Engineer: The target is a putative lipoprotein from Geobacteraceae, and the binder is a 64-residue minibinder.

Target sequence: MNKKRIMKLAVSATSLLSFVSLLAGCGGGGGESAPPQIATPTNSLVISTSGTAAALYGVQFTLQLPPGVTLATQGGALAAGVIAPSGGAAGATVTTNYDPVLAPRTVTVSLIKAPPAFPAGFPVGPFMTIIPVLPQGMTLAAGDFTLSSFKAWDDLTTYHEAPQITGAIAAP

Starting binder: QPHSASPEEVSRFLRNLAKKPETLPGSLLVKFLKEKGYSEEDIENPKLVYKIYDEFFEFLKQYQ

This is the structural model for those sequences.
């Protein structure tokens, strides 16, 4: 079972050898035509936590989208990179519940710090980016979006809710 | 990747999360256990619980 899937991935890895050639041309020998962007993507929301906790291990919230705004999907799920952990939450597991047909303006988002099991958690502050699809002519404004049912956990083993922790949305 | 938590701590995490089906990860854990055919005895078994934990977090990736 796993052998055949691994061999299919090995064929895809051949394409990465061409990428290595580009890096060799870039490394000590050159770069992309422009420096990589270090900042968050344009037209992205940043979700953050506020309050006092030594560490967080998970969050959940419902995001309400303004009319005409959607999240990109692929194969019945959110497309890669639409919702991404960031900062100290990098590498966390994100899960979503989003039905663009039945509830097009409502998405439930959850984040849990993933294996190798019970890591040190992540700090209070920015932890996630969300890239919406805007109608033509719309400017991204954080005030057009609403977080609700925000929950955070400060102890992974007991799954202890930290009611003093709140969520906020920002736009660049 | 080596696990930093004991099997008992991982069992407690799964047990407690499964009791919170109103949360998205709790509901997905219940769904995962049902689809894989894991019982409450399995998540308390120290020989299995790390595997179940890793499989659960792999299962969560399809809900990104």
């Amino acid at each position: 079972m796993n052998k055949k899937r691994i061999m299919k991935l090995a064929v895809s890895a051949t394409s990465l050898l061409s990428f290595v050639s580009l890096l060799a041309g870039c490394g000590g020998g050159g770069g992309e035509s422009a420096p990589p962007q270090i900042a968050t993507p344009t037209n992205s929301l940043v979700i953050s936590t506020s309050g006092t906790a030594a560490a967080l291990y998970g969050v959940q919230f419902t995001l309400q989208l303004p009319p005409g705004v959607t999240l990109a999907t692929q194969g019945g799920a959110l497309a890669a990179g639409v919702i991404a952990p960031s900062g100290g939450a990098a590498g966390a597991t994100v899960t979503t519940n989003y039905d663009p047909v039945l509830a097009p303006r409502t998405v439930t988002v959850s984040l849990i710090k993933a294996p190798p099991a019970f890591p040190a958690g992540f700090p209070v502050g920015p932890f996630m980016t969300i890239i919406p699809v805007l109608p033509q002519g719309m400017t991204l404004a954080a005030g057009d979006f609403t977080l609700s049912s925000f929950k955070a956990w400060d102890d992974l083993t007991t799954y202890h809710e930290a009611p003093q922790i709140t969520g906020a949305i920002a736009a660049p | 990747q080596p696990h930093s938590a004991s099997p008992e701590e991982v069992s407690r995490f799964l047990r407690n999360l499964a009791k919170k089906p109103e949360t998205l990860p709790g509901s997905l854990l219940v769904k995962f256990l049902k689809e894989k055919g894991y019982s409450e005895e399995d998540i308390e078994n120290p020989k299995l619980v790390y595997k179940i934990y890793d499989e659960f977090f792999e299962f969560l990736k399809q809900y990104q």

What does the site look like?

Analyst: It spans target strands carrying T93, T95, T96, S110, I112 and Y159, plus loops around P115 to F118 and L156 to T158. All structures and binding changes here come from computer prediction, not lab measurement. Each mutant is compared with the parent, the best design so far.

Engineer: I'm thinking about F13D in the binder's first helix, where F13 rests against target F118 and L156. Worth it?

Analyst: Probably not; binding is predicted to fall sharply. No reliable complex emerges, likely because aspartate removes the ring's packing and puts a charge against a hydrophobic patch.

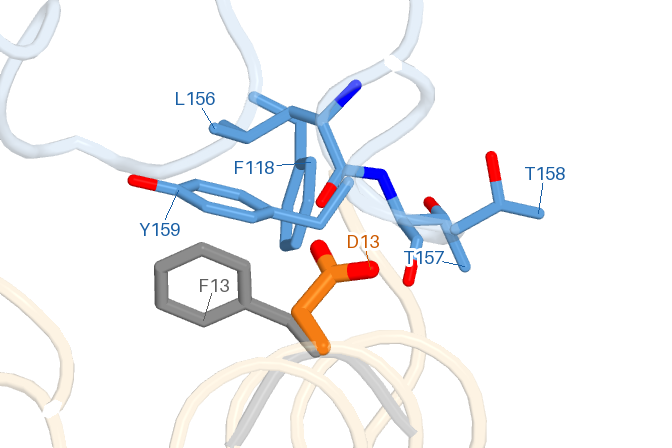
F13D overlaid on the parent's pose near target F118 and L156, with the old side chain gray, the new one orange and target residues blue. Here and below, any dashes link polar atoms that lie close in one sampled model; the description keeps to bonds found in a majority of the models.

Engineer: Predict which way H3N+L24K+F57L shifts affinity. Binder H3 grazes target P116, and F57 meets T93 and I112. Binder L24, in helix 2, nestles among target T95, T96, N97, T108 and S110, with a backbone hydrogen bond to Q60.

Analyst: Downward; affinity likely drops steeply. The binder can't be placed with confidence. Burying lysine against the strands may be costly, but the edits aren't separated.

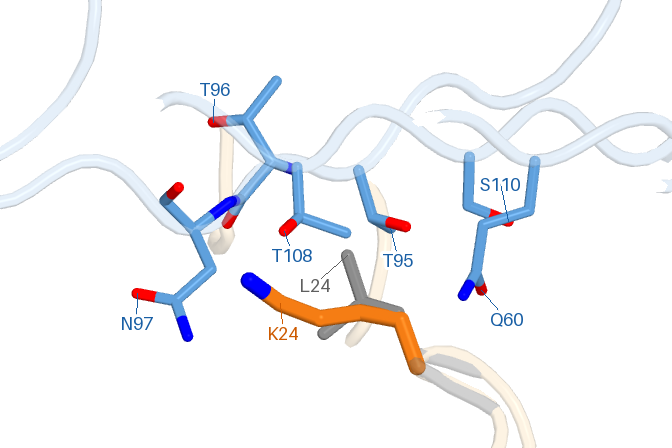
L24K overlaid on the parent's pose, among target Q60, T95, N97 and S110.

Engineer: Would you expect Y63H to help engagement? In helix 4, binder Y63 leans on target T95 and hydrogen-bonds with T96.

Analyst: No, predicted engagement seems unaffected, so the parent stays. Histidine loses the T95 packing but keeps the bond between its backbone and T96's, which may be what matters most here.

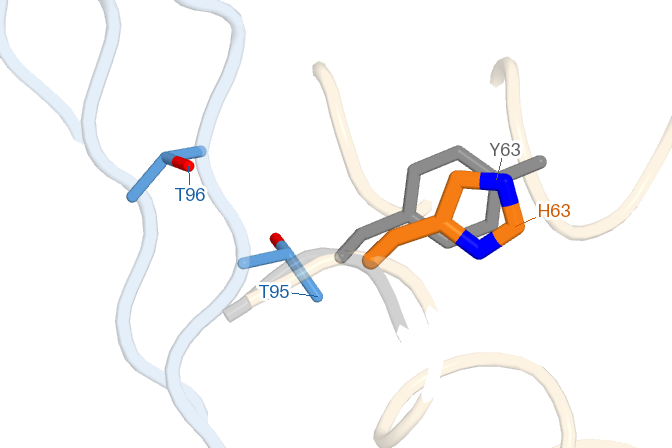
Y63H beside target T95 and T96.

Engineer: Is E9V+L24A+L60R expected to enhance or reduce affinity? Binder E9 skims target T157, L24 sits on the strands, and L60 covers T93 and T95.

Analyst: It's expected to reduce it greatly, with no dependable binding arrangement. Alanine probably leaves much of leucine's space empty, though the other edits could contribute.

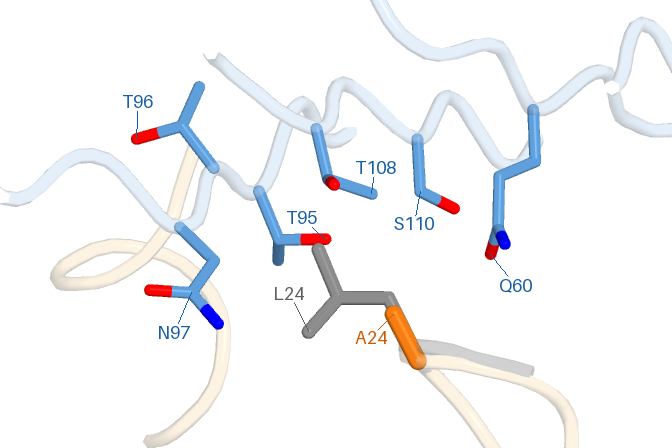
L24A overlaid on the parent's pose, near target T95, T108 and S110.

Engineer: Would F57K count as affinity-maturing? It replaces the helix 4 ring lying on target T93 and I112.

Analyst: Yes, it's predicted to mature affinity, and this becomes the parent. K57 makes no lasting target contact, while binder F13 now reaches target I112. The gain may be indirect, from the interface settling differently.

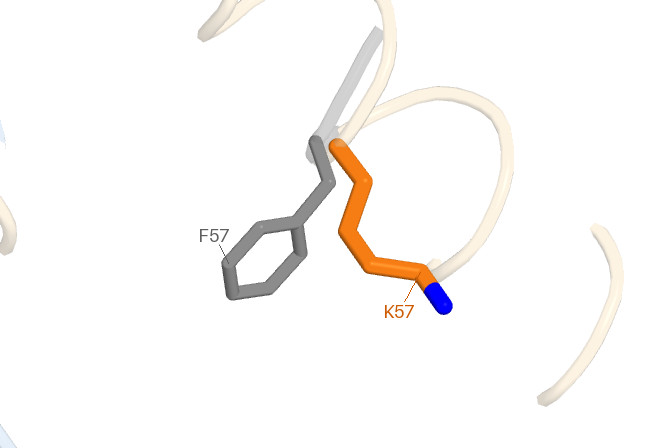
F57K with the old binder overlaid on the new pose, and no target residue close enough to draw.

Engineer: Say what P2K+S27A+K57F does to the interaction. Binder P2 is in the opening loop and S27 in helix 2; like K57, neither holds a target contact.

Analyst: It loosens the modelled interaction, so the parent keeps K57. The pose shifts, and F57 meets target T93, I112 and A114. Binder F13 loses I112, and Q64 loses its backbone bond to target L78. Those losses may outweigh the added packing.

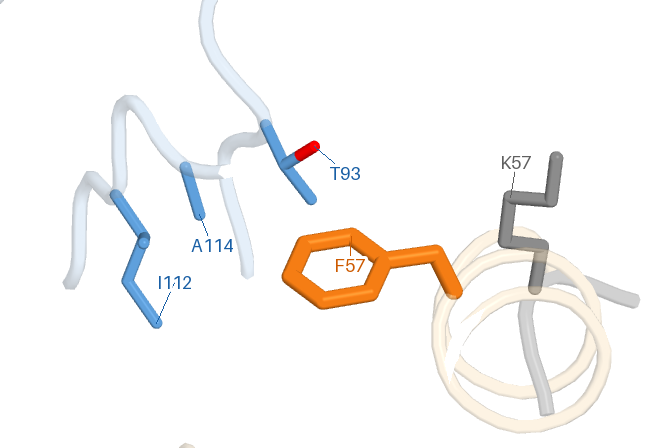
K57F beside target T93, I112 and A114.

Engineer: Is S4N+P25L+K57F worth it? Binder S4 brushes target P116, P25 in helix 2 sits on S110 and I112, and K57 has no stable partner.

Analyst: Probably, yes. A gain in binding is predicted, and all three edits carry forward. In a shifted pose, N4 packs against target P116, L25 against I112, and F57 against T93, I112 and A114. Leucine plausibly suits hydrophobic I112. Since K57F also appears in the previous mutant, its accompanying edits seem to decide the result.

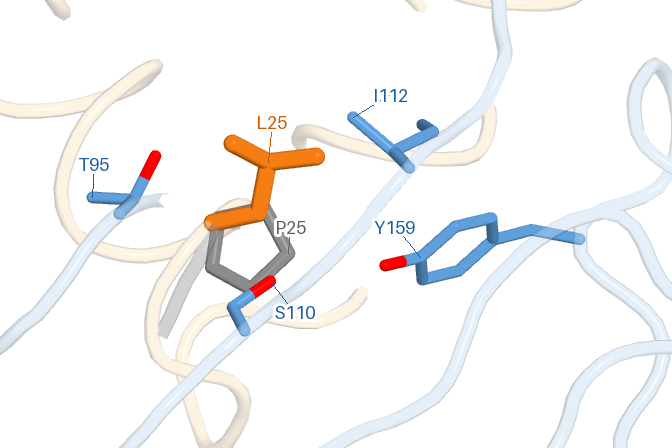
P25L with the old binder overlaid on the new pose, near target S110, I112 and Y159.

Engineer: Which way does L28F+K34E+Q64F shift affinity? In helix 2, binder L28 just reaches target T95 and K34 has no steady contact. Terminal Q64 shares a backbone bond with target L78.

Analyst: Downward; predicted affinity drops a long way, and no convincing pose remains. The added rings may crowd the interface, but no single edit can be blamed.

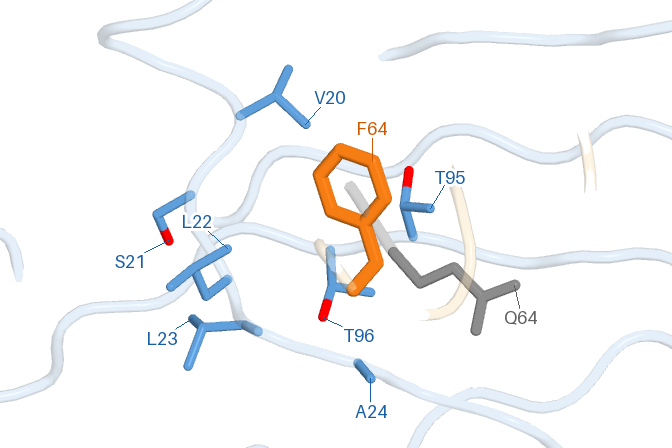
Q64F with target residues including L22, L23, T95 and T96.

Engineer: Would you expect P2K+L29F to help? Neither binder P2 nor L29, in helix 2, consistently touches the target.

Analyst: Yes, it's predicted to help, and this is the new parent. K2 only grazes target P116, and F29 has no steady contact. However, binder F13 gains packing with target F118 and T157, plus a backbone bond to T157. The edits may adjust how helix 1 sits, though their own contacts don't explain the gain.

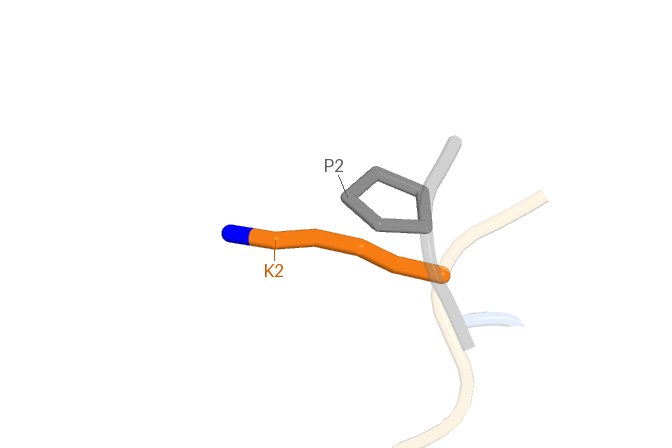
P2K, with no target residue near enough to draw.

Engineer: Is Y63N expected to be affinity-enhancing or reducing? Binder Y63 still hydrogen-bonds with target T96.

Analyst: Expected to be reducing. N63 loses those bonds and only brushes target T95 and T96. Given the histidine result, an aromatic ring may help hold this backbone in bonding position.

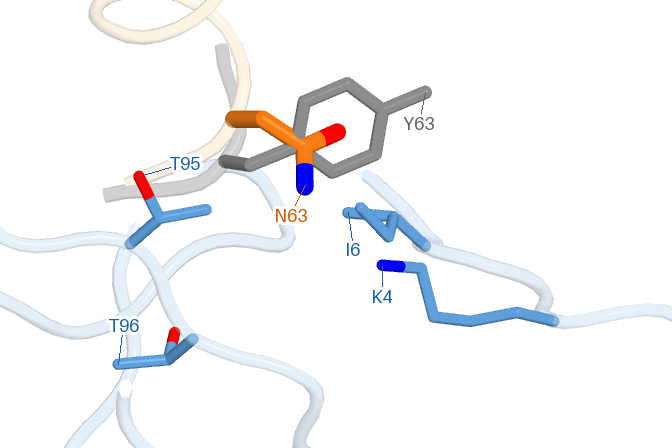
Y63N with target K4, I6, T95 and T96.

Engineer: Would L24M+F57E be affinity-maturing? Binder L24 keeps its strand contacts, and F57 now lies against target T93, I112, A114 and P115.

Analyst: No, it's predicted to erode affinity severely, leaving no trustworthy pose. Methionine may fit less well than branched leucine, and glutamate may suit that largely nonpolar patch poorly. The earlier gain with lysine at 57 cautions against simply blaming the lost ring.

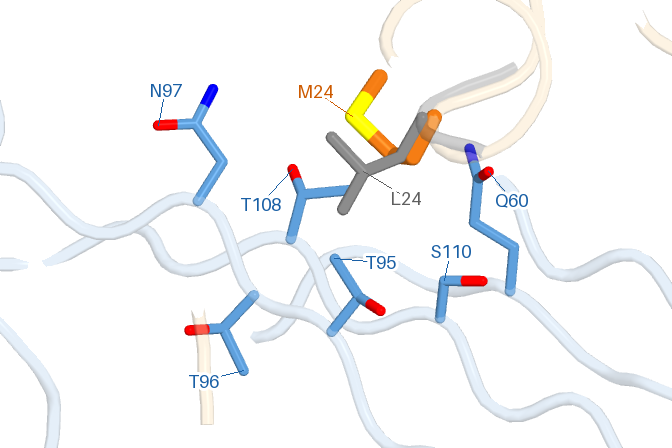
L24M overlaid on the parent's pose, near target Q60, T95 and S110.

Engineer: Say what L17F+L25R does. Binder L17, in helix 1, touches target Y159, and L25 touches I112.

Analyst: It greatly loosens the predicted interaction, and the binder finds no clear placement. Arginine's charge beside I112 is a plausible cause, as is extra bulk against Y159.

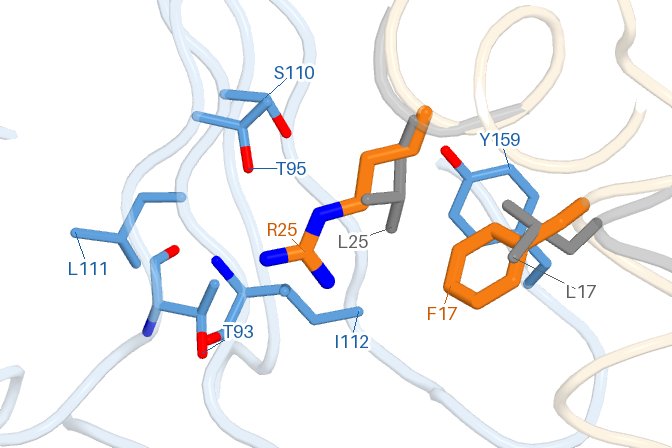
L25R and L17F overlaid on the parent's pose, near target S110, I112 and Y159.

Engineer: What about L17K+L25F+Y53F? It changes the same leucines, plus binder Y53, which rests on target P115 from helix 4. Worth it?

Analyst: Probably not; binding is predicted to fall heavily, with no reliable complex. Lysine may pack poorly against Y159, or phenylalanine may be too large beside I112. The effect of removing Y53's hydroxyl can't be separated.

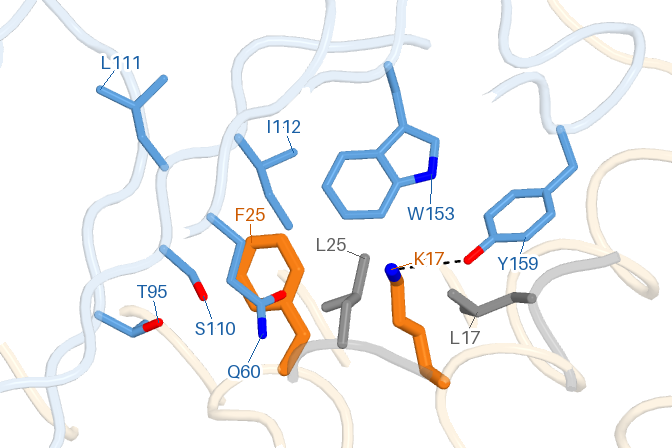
L25F and L17K with target I112, W153 and Y159.

Engineer: Predict the direction for E9Y. In helix 1, binder E9 lightly touches target F118 and T157.

Analyst: Downward; computed affinity drops sharply. Y9 packs against target P115 and T157, but binder A5 and F13 lose F118, and R12 loses T157. The large ring seems to gain its contacts at its neighbours' expense.

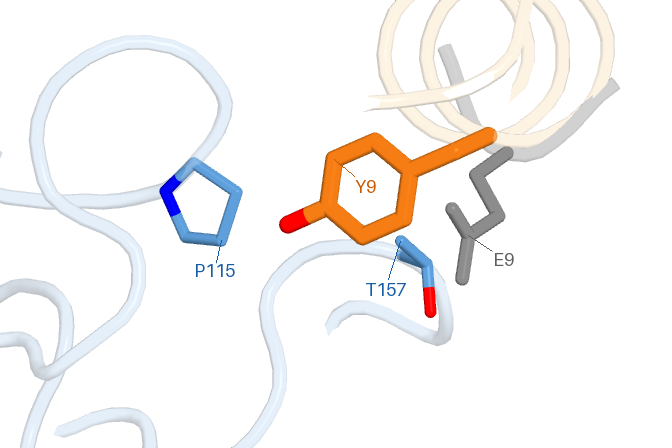
E9Y beside target P115 and T157.

Engineer: Would you expect E9R+L24H+Y63Q to help? Binder E9 has those light contacts, L24 sits on the strands, and Y63 bonds to target T96.

Analyst: No, it's expected to hinder engagement. R9 packs against target F118 and hydrogen-bonds to T157, while H24 stays on the strands and bonds to S110. Q63, however, loses the T96 bonds, as asparagine does. That loss may outweigh the new bonds, though the other edits could carry costs too.

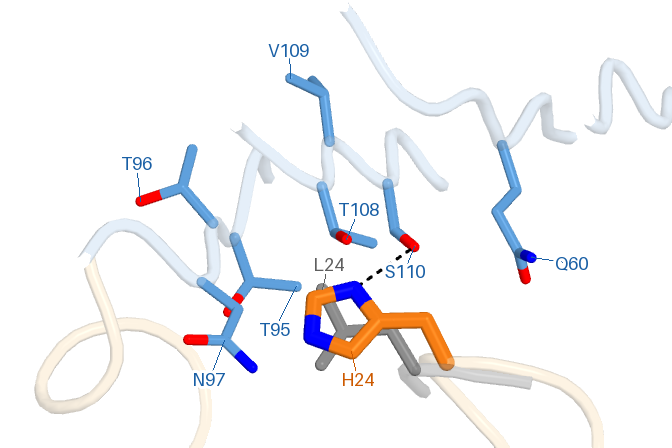
L24H among target Q60, T95, T108 and S110.

Engineer: Is R12T+L60H+Q62Y enhancing or reducing? Binder R12 lies against target T157; in helix 4, L60 meets T93 and Q62 skims A77.

Analyst: Expected to be strongly reducing. T12 and H60 keep the same partners, Y62 has no steady contact, and binder Y63 loses its backbone pairing with target T96. Disturbing that end of the helix may be responsible, despite some contacts gained elsewhere.

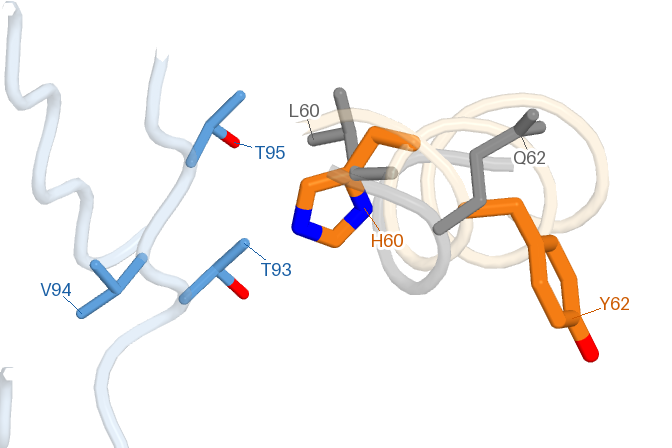
L60H and Q62Y with target T93, V94 and T95.

Engineer: Would F57L+Q64M mature affinity? Binder F57 covers target T93, I112, A114 and P115, while Q64 now only brushes A77, L78, V94 and T96.

Analyst: No, modelled affinity erodes badly, and no credible pose emerges. Leucine may cover the patch less well than the ring, but methionine's share is unknown.

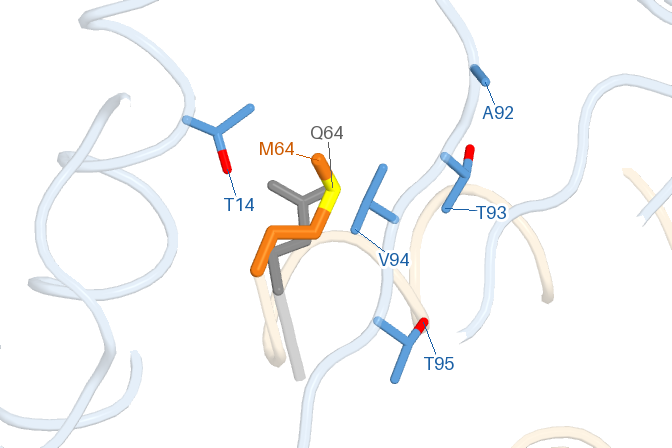
Q64M with target A92, T93, V94 and T95.

Engineer: Which design comes out best overall?

Analyst: The one carrying P2K+S4N+P25L+L29F, with F57 restored. It has a confidently modelled interface and is predicted to bind far better than the start.

Final binder: QKHNASPEEVSRFLRNLAKKPETLLGSLFVKFLKEKGYSEEDIENPKLVYKIYDEFFEFLKQYQ

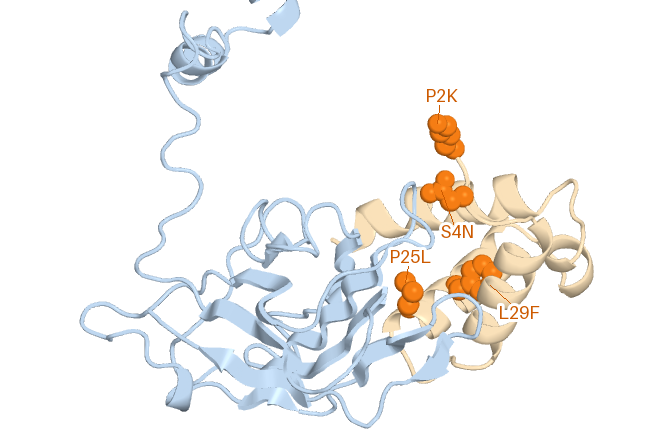
The final complex, with the target pale blue, the binder pale orange and side chains that differ from the start as orange spheres.

Engineer: So what does this target want from a binder?

Analyst: The predictions favor a hydrophobic centre: binder F13 against target I112, F118 and L156, L17 against Y159, L24 on the strands around T95, and L25 against I112. Of these, only F13 is edited alone, so the case for each leucine is less direct. They also favor tyrosine or histidine at binder 63, preserving the backbone bond to target T96. Binder 57 depends on context: lysine improves the starting design, yet phenylalanine packs broadly in the best one. K2, N4 and F29 accompany gains without earning individual credit.

The predictions argue against aspartate at binder 13, tyrosine at 9 and asparagine at 63, and more tentatively against charges at 17, 24 or 25. New contacts at the rim appear to be a poor trade when they disturb F13's packing or the backbone bond to target T96.